# Designing a minibinder for a Lachnospiraceae Hpt domain

The target is an Hpt domain-containing protein from Lachnospiraceae.

Target sequence: MTVQELYAAIGDYEEAKKRLMSDKLIAKFVVKFPADPSYGQLMEAWEKEDSDGIFRAAHTLKGVSANLALTSLFEPVDQITEAYRSGQEERRAEVDLSALIQEIQMKYQDTVGAIREFEKTL

Starting binder: SKKKKKKERKKKIYKRLMKLVKKGLKKLYEQYLESKDEEDEEDRLERFFEKVALVLAFARNVYKEVDDVDSAEHLMNLLVDELLEEQ

Computed backbone of the complex, before any changes:
Amino acid sequence: MTVQELYAAIGDYEEAKKRLMSDKLIAKFVVKFPADPSYGQLMEAWEKEDSDGIFRAAHTLKGVSANLALTSLFEPVDQITEAYRSGQEERRAEVDLSALIQEIQMKYQDTVGAIREFEKTL
Amino acid sequence: SKKKKKKERKKKIYKRLMKLVKKGLKKLYEQYLESKDEEDEEDRLERFFEKVALVLAFARNVYKEVDDVDSAEHLMNLLVDELLEEQ
């Protein structure tokens, strides 16, 4: 499986190429994504209803997703990041947060699954 | 103005990148020194130069393509950490 084929499923290959220069570097960085702890931290903070923890974990996961051009996951993570940004309680009331978390869980599982299959072919 | 804000943002990125490049090159040089007794000197030097060249090329690319200081820092740290692991 090529880096281009992987990104057809999970993100934006052209953006990844712009940021990371080469398929070799993209492959090296993207296979490390499943080890990033911010998704687990987000799920833990969500379970605890820890609003500050949700923002911190989501903000980190958003940044990692953006830098790796994992746009499928980036999009719902950006939404939850903005919903939990300080001073946005009114915005939170307007968003179906449970549905957004479920979307993040699905996109994360799909993204990590695709990356792990890609890693087997290296 | 939008042009002035963009110029100021690029200046912040430039300053952070120069600091990160200095820090990364220092770590790579320290790694080079630590491997002194483990392999042929010419191979050690060639590998060190290849890593330095990549740090410089990657920093230039980040400066060109990335508009956010935190993103630029994260990318540079990803690269330097990867190069240190490639011993």

Every structure and binding effect described here is predicted by computation, not measured.

## The central contacts and the end of helix 3

Q: Binder Asn61, in helix 2, hydrogen-bonds to the backbone of target Lys18 and Arg19 and touches Met21. Binder Leu79, in helix 3, rests on target Leu25 and Phe29. Do Asn61→Ser and Leu79→Phe tend to improve or spoil binding?

A: They are predicted to spoil it badly, leaving no reliable pose. Serine may be too short to reach that backbone, or phenylalanine too bulky. The start remains the working design.

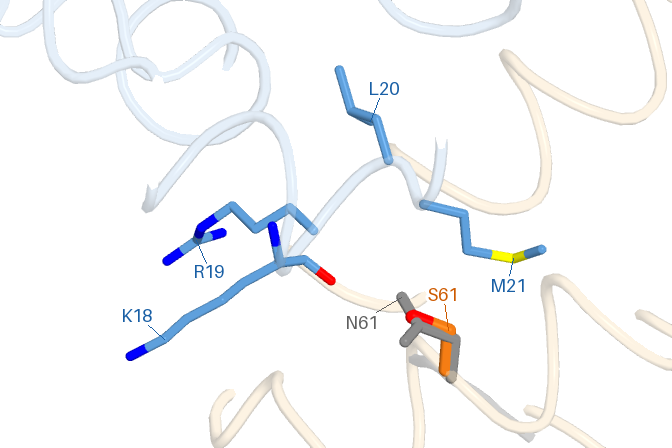
Asn61→Ser beside target Lys18, Arg19 and Met21, with the old side chain gray, the new one orange and target residues blue. These views use one predicted model apiece and draw its polar contacts as dashes; the text goes by what most predictions agree on, which may be fewer bonds.

Q: Binder Leu75 lies against target Asn67, and binder Glu85 forms a salt bridge with target Lys32. Say we engineer Leu75→Lys and Glu85→Met. Gain, loss or no real change?

A: A large predicted loss, with no dependable placement. Adding a positive charge and removing a negative one probably suits this lysine-rich surface poorly.

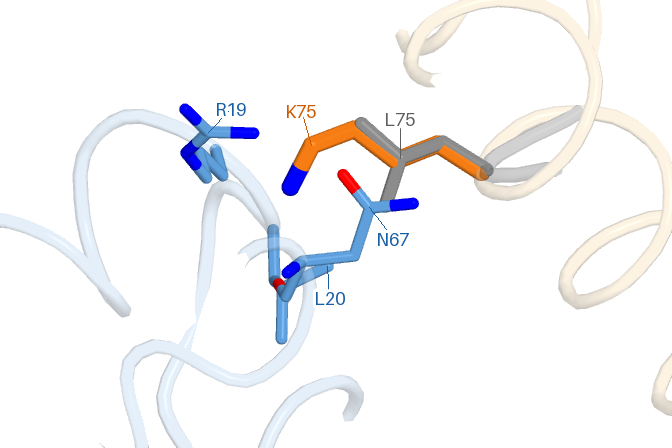
Leu75→Lys near target Arg19, Leu20 and Asn67.

Q: Binder Leu54, in helix 2, grazes target Met21 and Leu25. Does Leu54→Lys, with Glu85→Ile at the Lys32 bridge, bring stronger binding?

A: No, predicted binding weakens. Lys54 sits near target Lys24, which likely repels it, and Ile85 makes no lasting contact.

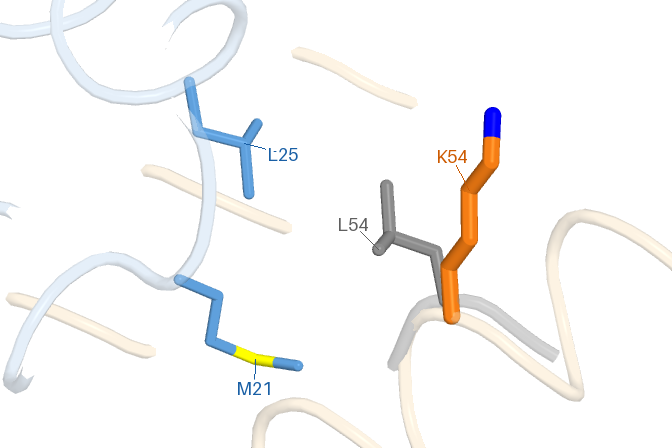
Leu54→Lys beside target Met21 and Leu25.

Q: Binder Leu78 leans on target Phe29. Does Leu78→Lys, with Glu85→Ser at the same bridge, help or harm binding?

A: The model predicts severe harm and cannot place the binder confidently. A charge is probably a poor substitute for leucine on this hydrophobic patch, though the missing bridge may also matter.

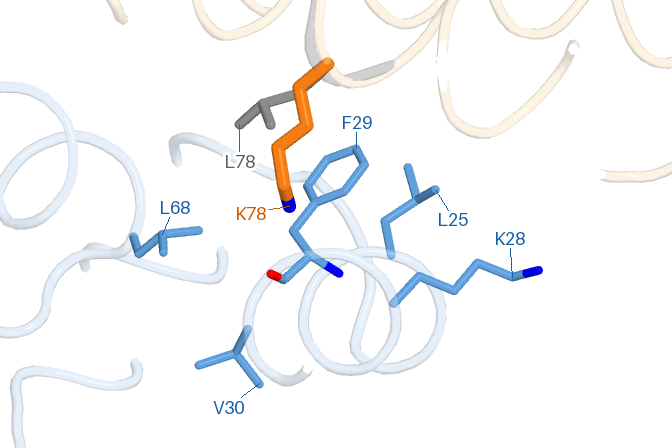
Leu78→Lys near target Leu25, Lys28 and Phe29.

## The target's lysines

Q: Binder Glu65, in helix 2, lies along target Lys18. Suppose we make Glu65→Lys and shorten the partner of target Lys32 with Glu85→Asp. Gain, loss or neither?

A: A predicted loss. Lys65 still touches Lys18, now positive against positive. Asp85 has no steady contact, which suggests that reach matters as well as charge.

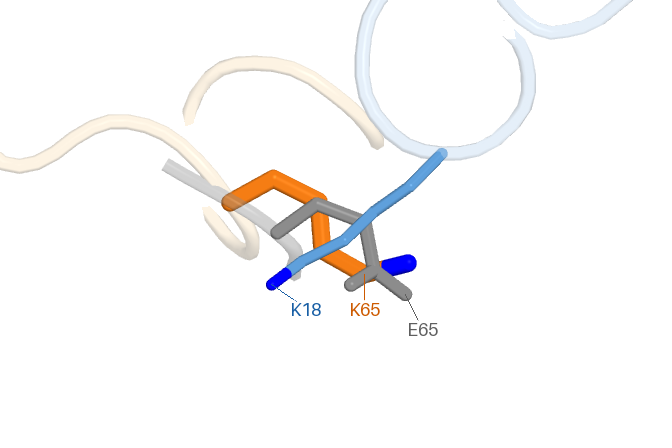
Glu65→Lys beside target Lys18.

Q: Binder Glu82, in helix 3, presses on target Lys28 and forms salt bridges with it and Lys32. Binder Phe48 has no stable target contact. Do Phe48→Tyr and Glu82→Gln strengthen binding?

A: No, predicted binding roughly matches the working design, so neither is kept. Tyr48 still makes no contact. Gln82 rests on Lys28 and hydrogen-bonds to Lys32, so a neutral side chain of the same length seems sufficient.

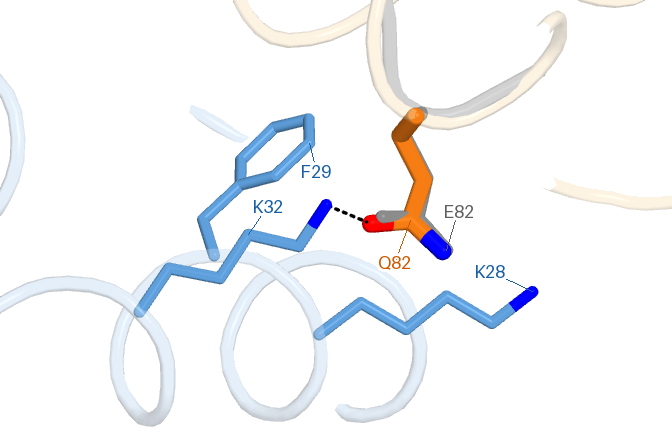
Glu82→Gln beside target Lys28, Phe29 and Lys32.

Q: Binder Glu85 and Glu86 pair with target Lys32 and Lys28, respectively. Do Glu85→Asp and Glu86→Arg tend to improve or spoil binding?

A: They spoil it greatly in the prediction. Asp85 again finds no partner, while Arg86 sits near target Lys24. Lost attraction and added repulsion probably combine.

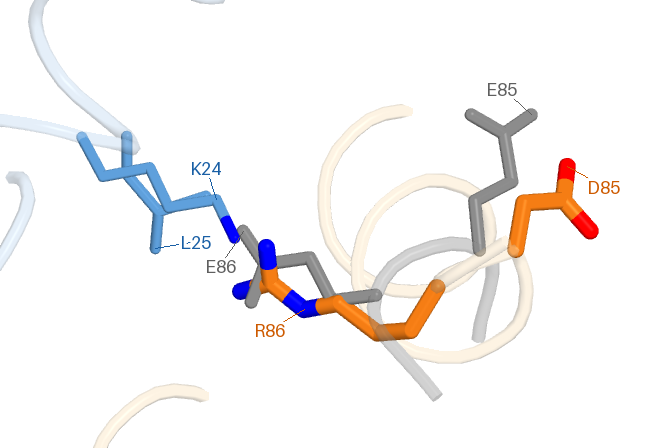
Glu86→Arg and Glu85→Asp, with target Lys24 and Leu25.

Q: Binder Leu54 brushes target Met21 and Leu25, while Glu65 touches target Lys18, Leu75 touches target Asn67, and Glu82 bridges target Lys28 and Lys32. Say we introduce Leu54→Met, Glu65→Asp, Leu75→Ile and Glu82→Arg. Gain, loss or no change?

A: A heavy computed loss, without a trustworthy pose. Arginine facing lysines is the obvious suspect, but its effect cannot be separated from the others.

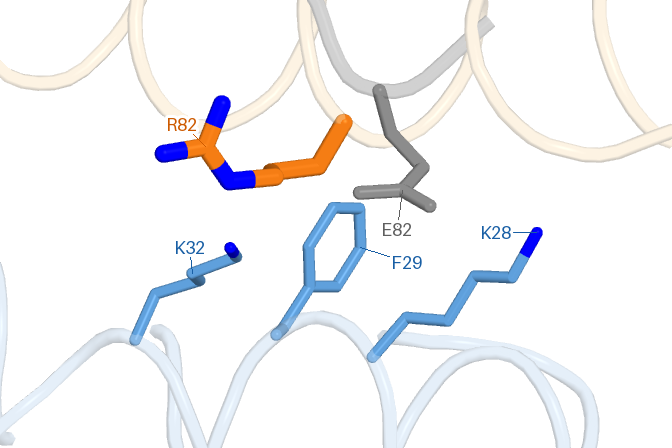
Glu82→Arg beside target Lys28, Phe29 and Lys32.

## Around target Val64, Asn67 and Phe29

Q: Binder His74, in helix 3, touches target Val64 and hydrogen-bonds to Asn67. Binder Glu39, in a loop, has no regular target contact. Do Glu39→Gly and His74→Tyr bring stronger binding?

A: Yes, stronger binding is predicted, and both enter the working design. Tyr74 lies against Val64 and Asn67, and Gly39 makes no contact. Binder Ser71 still bonds to Asn67, though no longer through its own backbone, and binder Leu79 loses touch with target Leu25. The larger ring plausibly covers this site better, but the loop substitution may contribute.

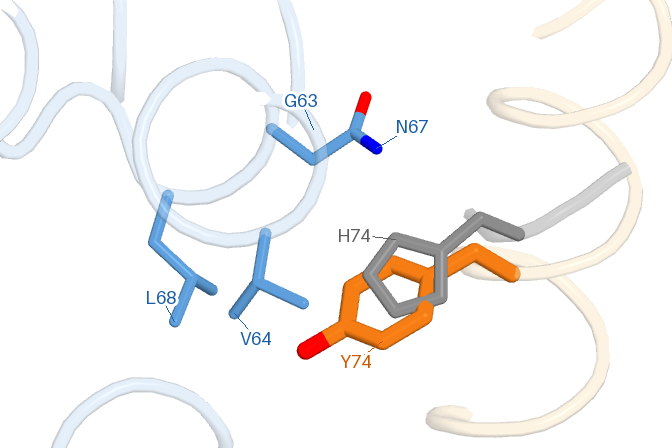
His74→Tyr beside target Val64, Asn67 and Leu68.

Q: Binder Glu65 meets target Lys18, Leu78 meets target Phe29, Glu82 pairs with target Lys28 and Lys32, and Glu86 also pairs with Lys28. Do Glu65→Ala, Leu78→Arg, Glu82→Asp and Glu86→Asp improve or spoil binding?

A: They are expected to spoil it severely, and no convincing pose emerges. Position 78 again carries a charge beside Phe29, and the shorter acids may miss their lysines.

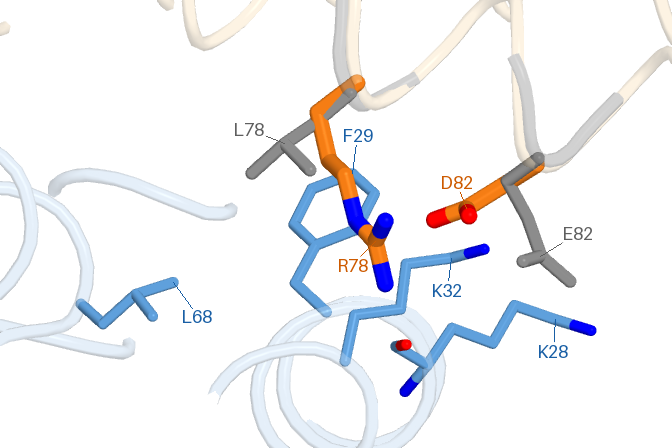
Glu82→Asp and Leu78→Arg near target Lys28, Phe29 and Lys32.

## The face of helix 2 and the binder's periphery

Q: Binder Ala57 just brushes target Met21, and Phe58 nestles against target Leu20, Met21, Leu25 and Phe29. Binder Glu65 touches target Lys18, and Glu82 bridges target Lys28 and Lys32. Say we engineer Ala57→Glu, Phe58→Tyr, Glu65→Asn and Glu82→Gln. Gain, loss or no real change?

A: A predicted gain, and all are carried forward. Glu57 lies against Met21, and Tyr58 keeps the old ring's partners. Asn65 adds a hydrogen bond to the Lys18 backbone. Gln82 touches Lys28 and Phe29 and hydrogen-bonds to Lys32. Fuller packing and the backbone bond may explain the gain, but no substitution can take sole credit.

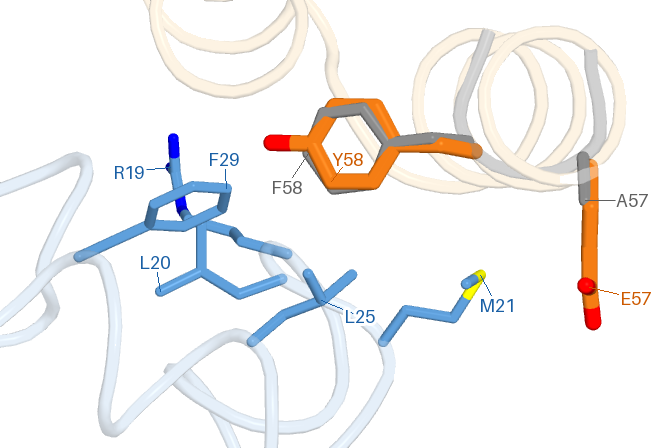
Phe58→Tyr and Ala57→Glu beside target Leu20, Met21, Leu25 and Phe29.

Q: Neither binder Asp40, in the loop, nor Arg60, in helix 2, has a steady target contact. Do Asp40→Ser and Arg60→Glu strengthen binding?

A: No, predicted binding is about equal, and the working design stands. Neither replacement engages the target, which may be why even a charge reversal matters little.

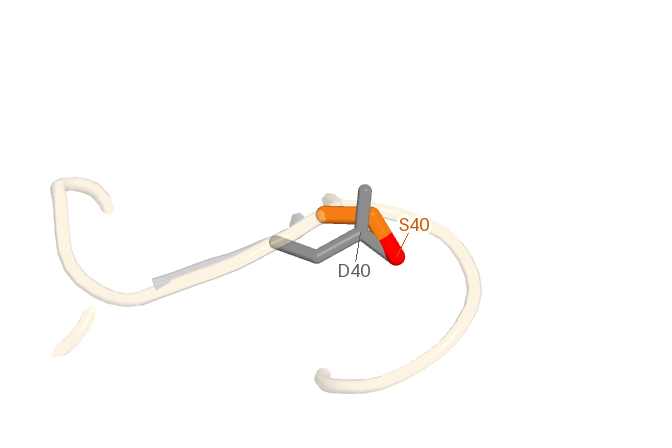
Asp40→Ser, with no target residue near enough to draw.

Q: Binder Leu45, in helix 2, also lacks a target partner. Does Leu45→Lys, together with Asp40→Ser, tend to improve or spoil binding?

A: It seems to do neither in the model, and the pair is set aside. Both positions stay off the interface, where an added lysine appears tolerable.

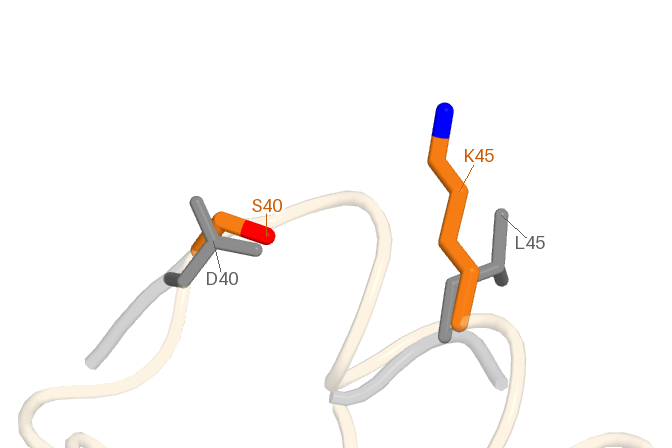
Asp40→Ser and Leu45→Lys, with no target residue close by.

## Polar contacts across helices 2 and 3

Q: Binder Asn65 touches target Lys18 and bonds to its backbone, while binder Ser71 hydrogen-bonds to target Asn67. Suppose we make Asn65→Gly and Ser71→Tyr. Gain, loss or neither?

A: A large predicted loss, and the binder docks differently. Gly65 only grazes target Ala35, and Tyr71 lands on target Phe29 and Lys32. Glycine cannot supply the side-chain bond, and tyrosine may not fit where serine did.

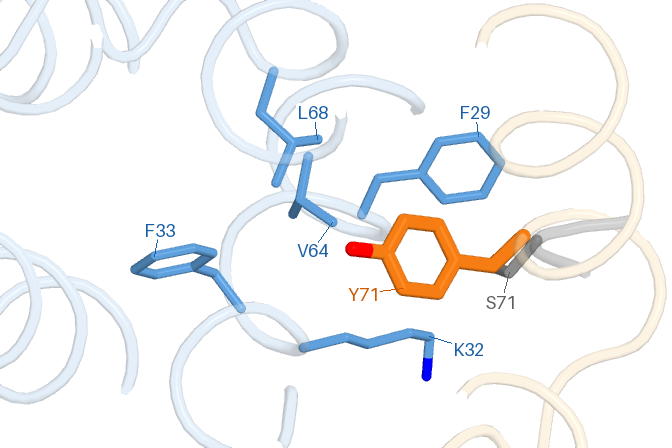
Ser71→Tyr with target Phe29, Lys32 and Val64.

Q: Binder Leu54 now rests on target Leu25, Glu57 on target Met21, and Tyr74 on target Val64 and Asn67. Binder Gln82 contacts target Lys28, Phe29 and Lys32. Do Leu54→Tyr, Glu57→Arg, Tyr74→Arg and Gln82→Asn bring stronger binding?

A: No, predicted binding weakens sharply, and the pose becomes uncertain. The arginines may be unwelcome on this positive surface, and asparagine may lack glutamine's reach.

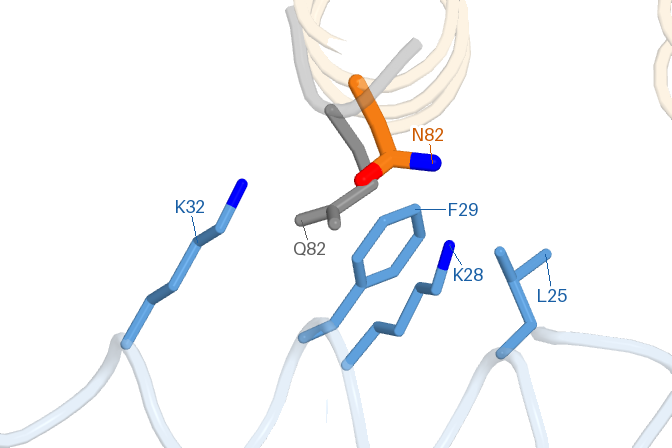
Gln82→Asn near target Lys28, Phe29 and Lys32.

Q: Binder Glu57 touches target Met21, Asn65 bonds to the target Lys18 backbone, and Glu85 and Glu86 pair with target Lys32 and Lys28. Do Glu57→Gln, Asn65→Ala, Glu85→Phe and Glu86→Thr help or harm binding?

A: They do great predicted harm, with no credible pose. Removing the backbone bond and the salt bridges together probably costs too much.

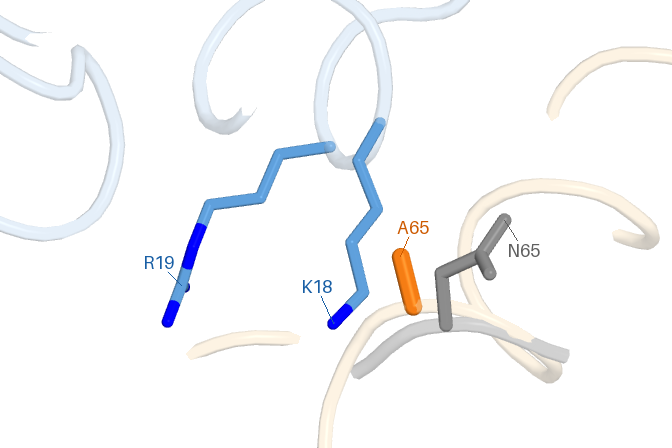
Asn65→Ala beside target Lys18 and Arg19.

## What this target wants

The best design carries Glu39→Gly, Ala57→Glu, Phe58→Tyr, Glu65→Asn, His74→Tyr and Glu82→Gln. Its modelled interface is confident, and its predicted binding is far better than the start's.

Final binder: SKKKKKKERKKKIYKRLMKLVKKGLKKLYEQYLESKDEGDEEDRLERFFEKVALVLEYARNVYKNVDDVDSAEYLMNLLVDQLLEEQ

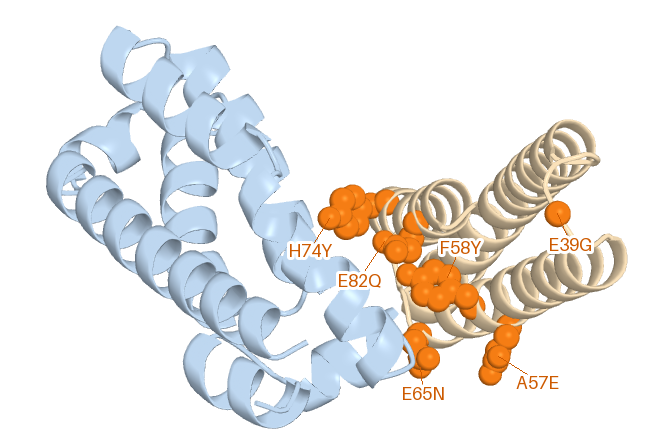
The final complex, with the target pale blue, the binder pale orange and the substituted side chains as orange spheres.

The predictions favor a hydrophobic center, with an aromatic ring at binder position 58 and leucines at 54, 78 and 79 covering target Leu20, Met21, Leu25 and Phe29. Beside it, binder Glu57 lies on target Met21, and asparagines at 61 and 65 bond to the target backbone around Lys18. Near target Val64 and Asn67, they favor a small polar residue at 71, tyrosine at 74 and leucine at 75.

For target Lys28 and Lys32, they favor long side chains: glutamine or glutamate at binder position 82, and glutamates at 85 and 86. Every variant replacing Glu85 fares worse, though each has other substitutions too, so individual preferences remain inferences. The predictions argue against positive charges on the binding face, shortened partners for the lysines, and bulk at 71.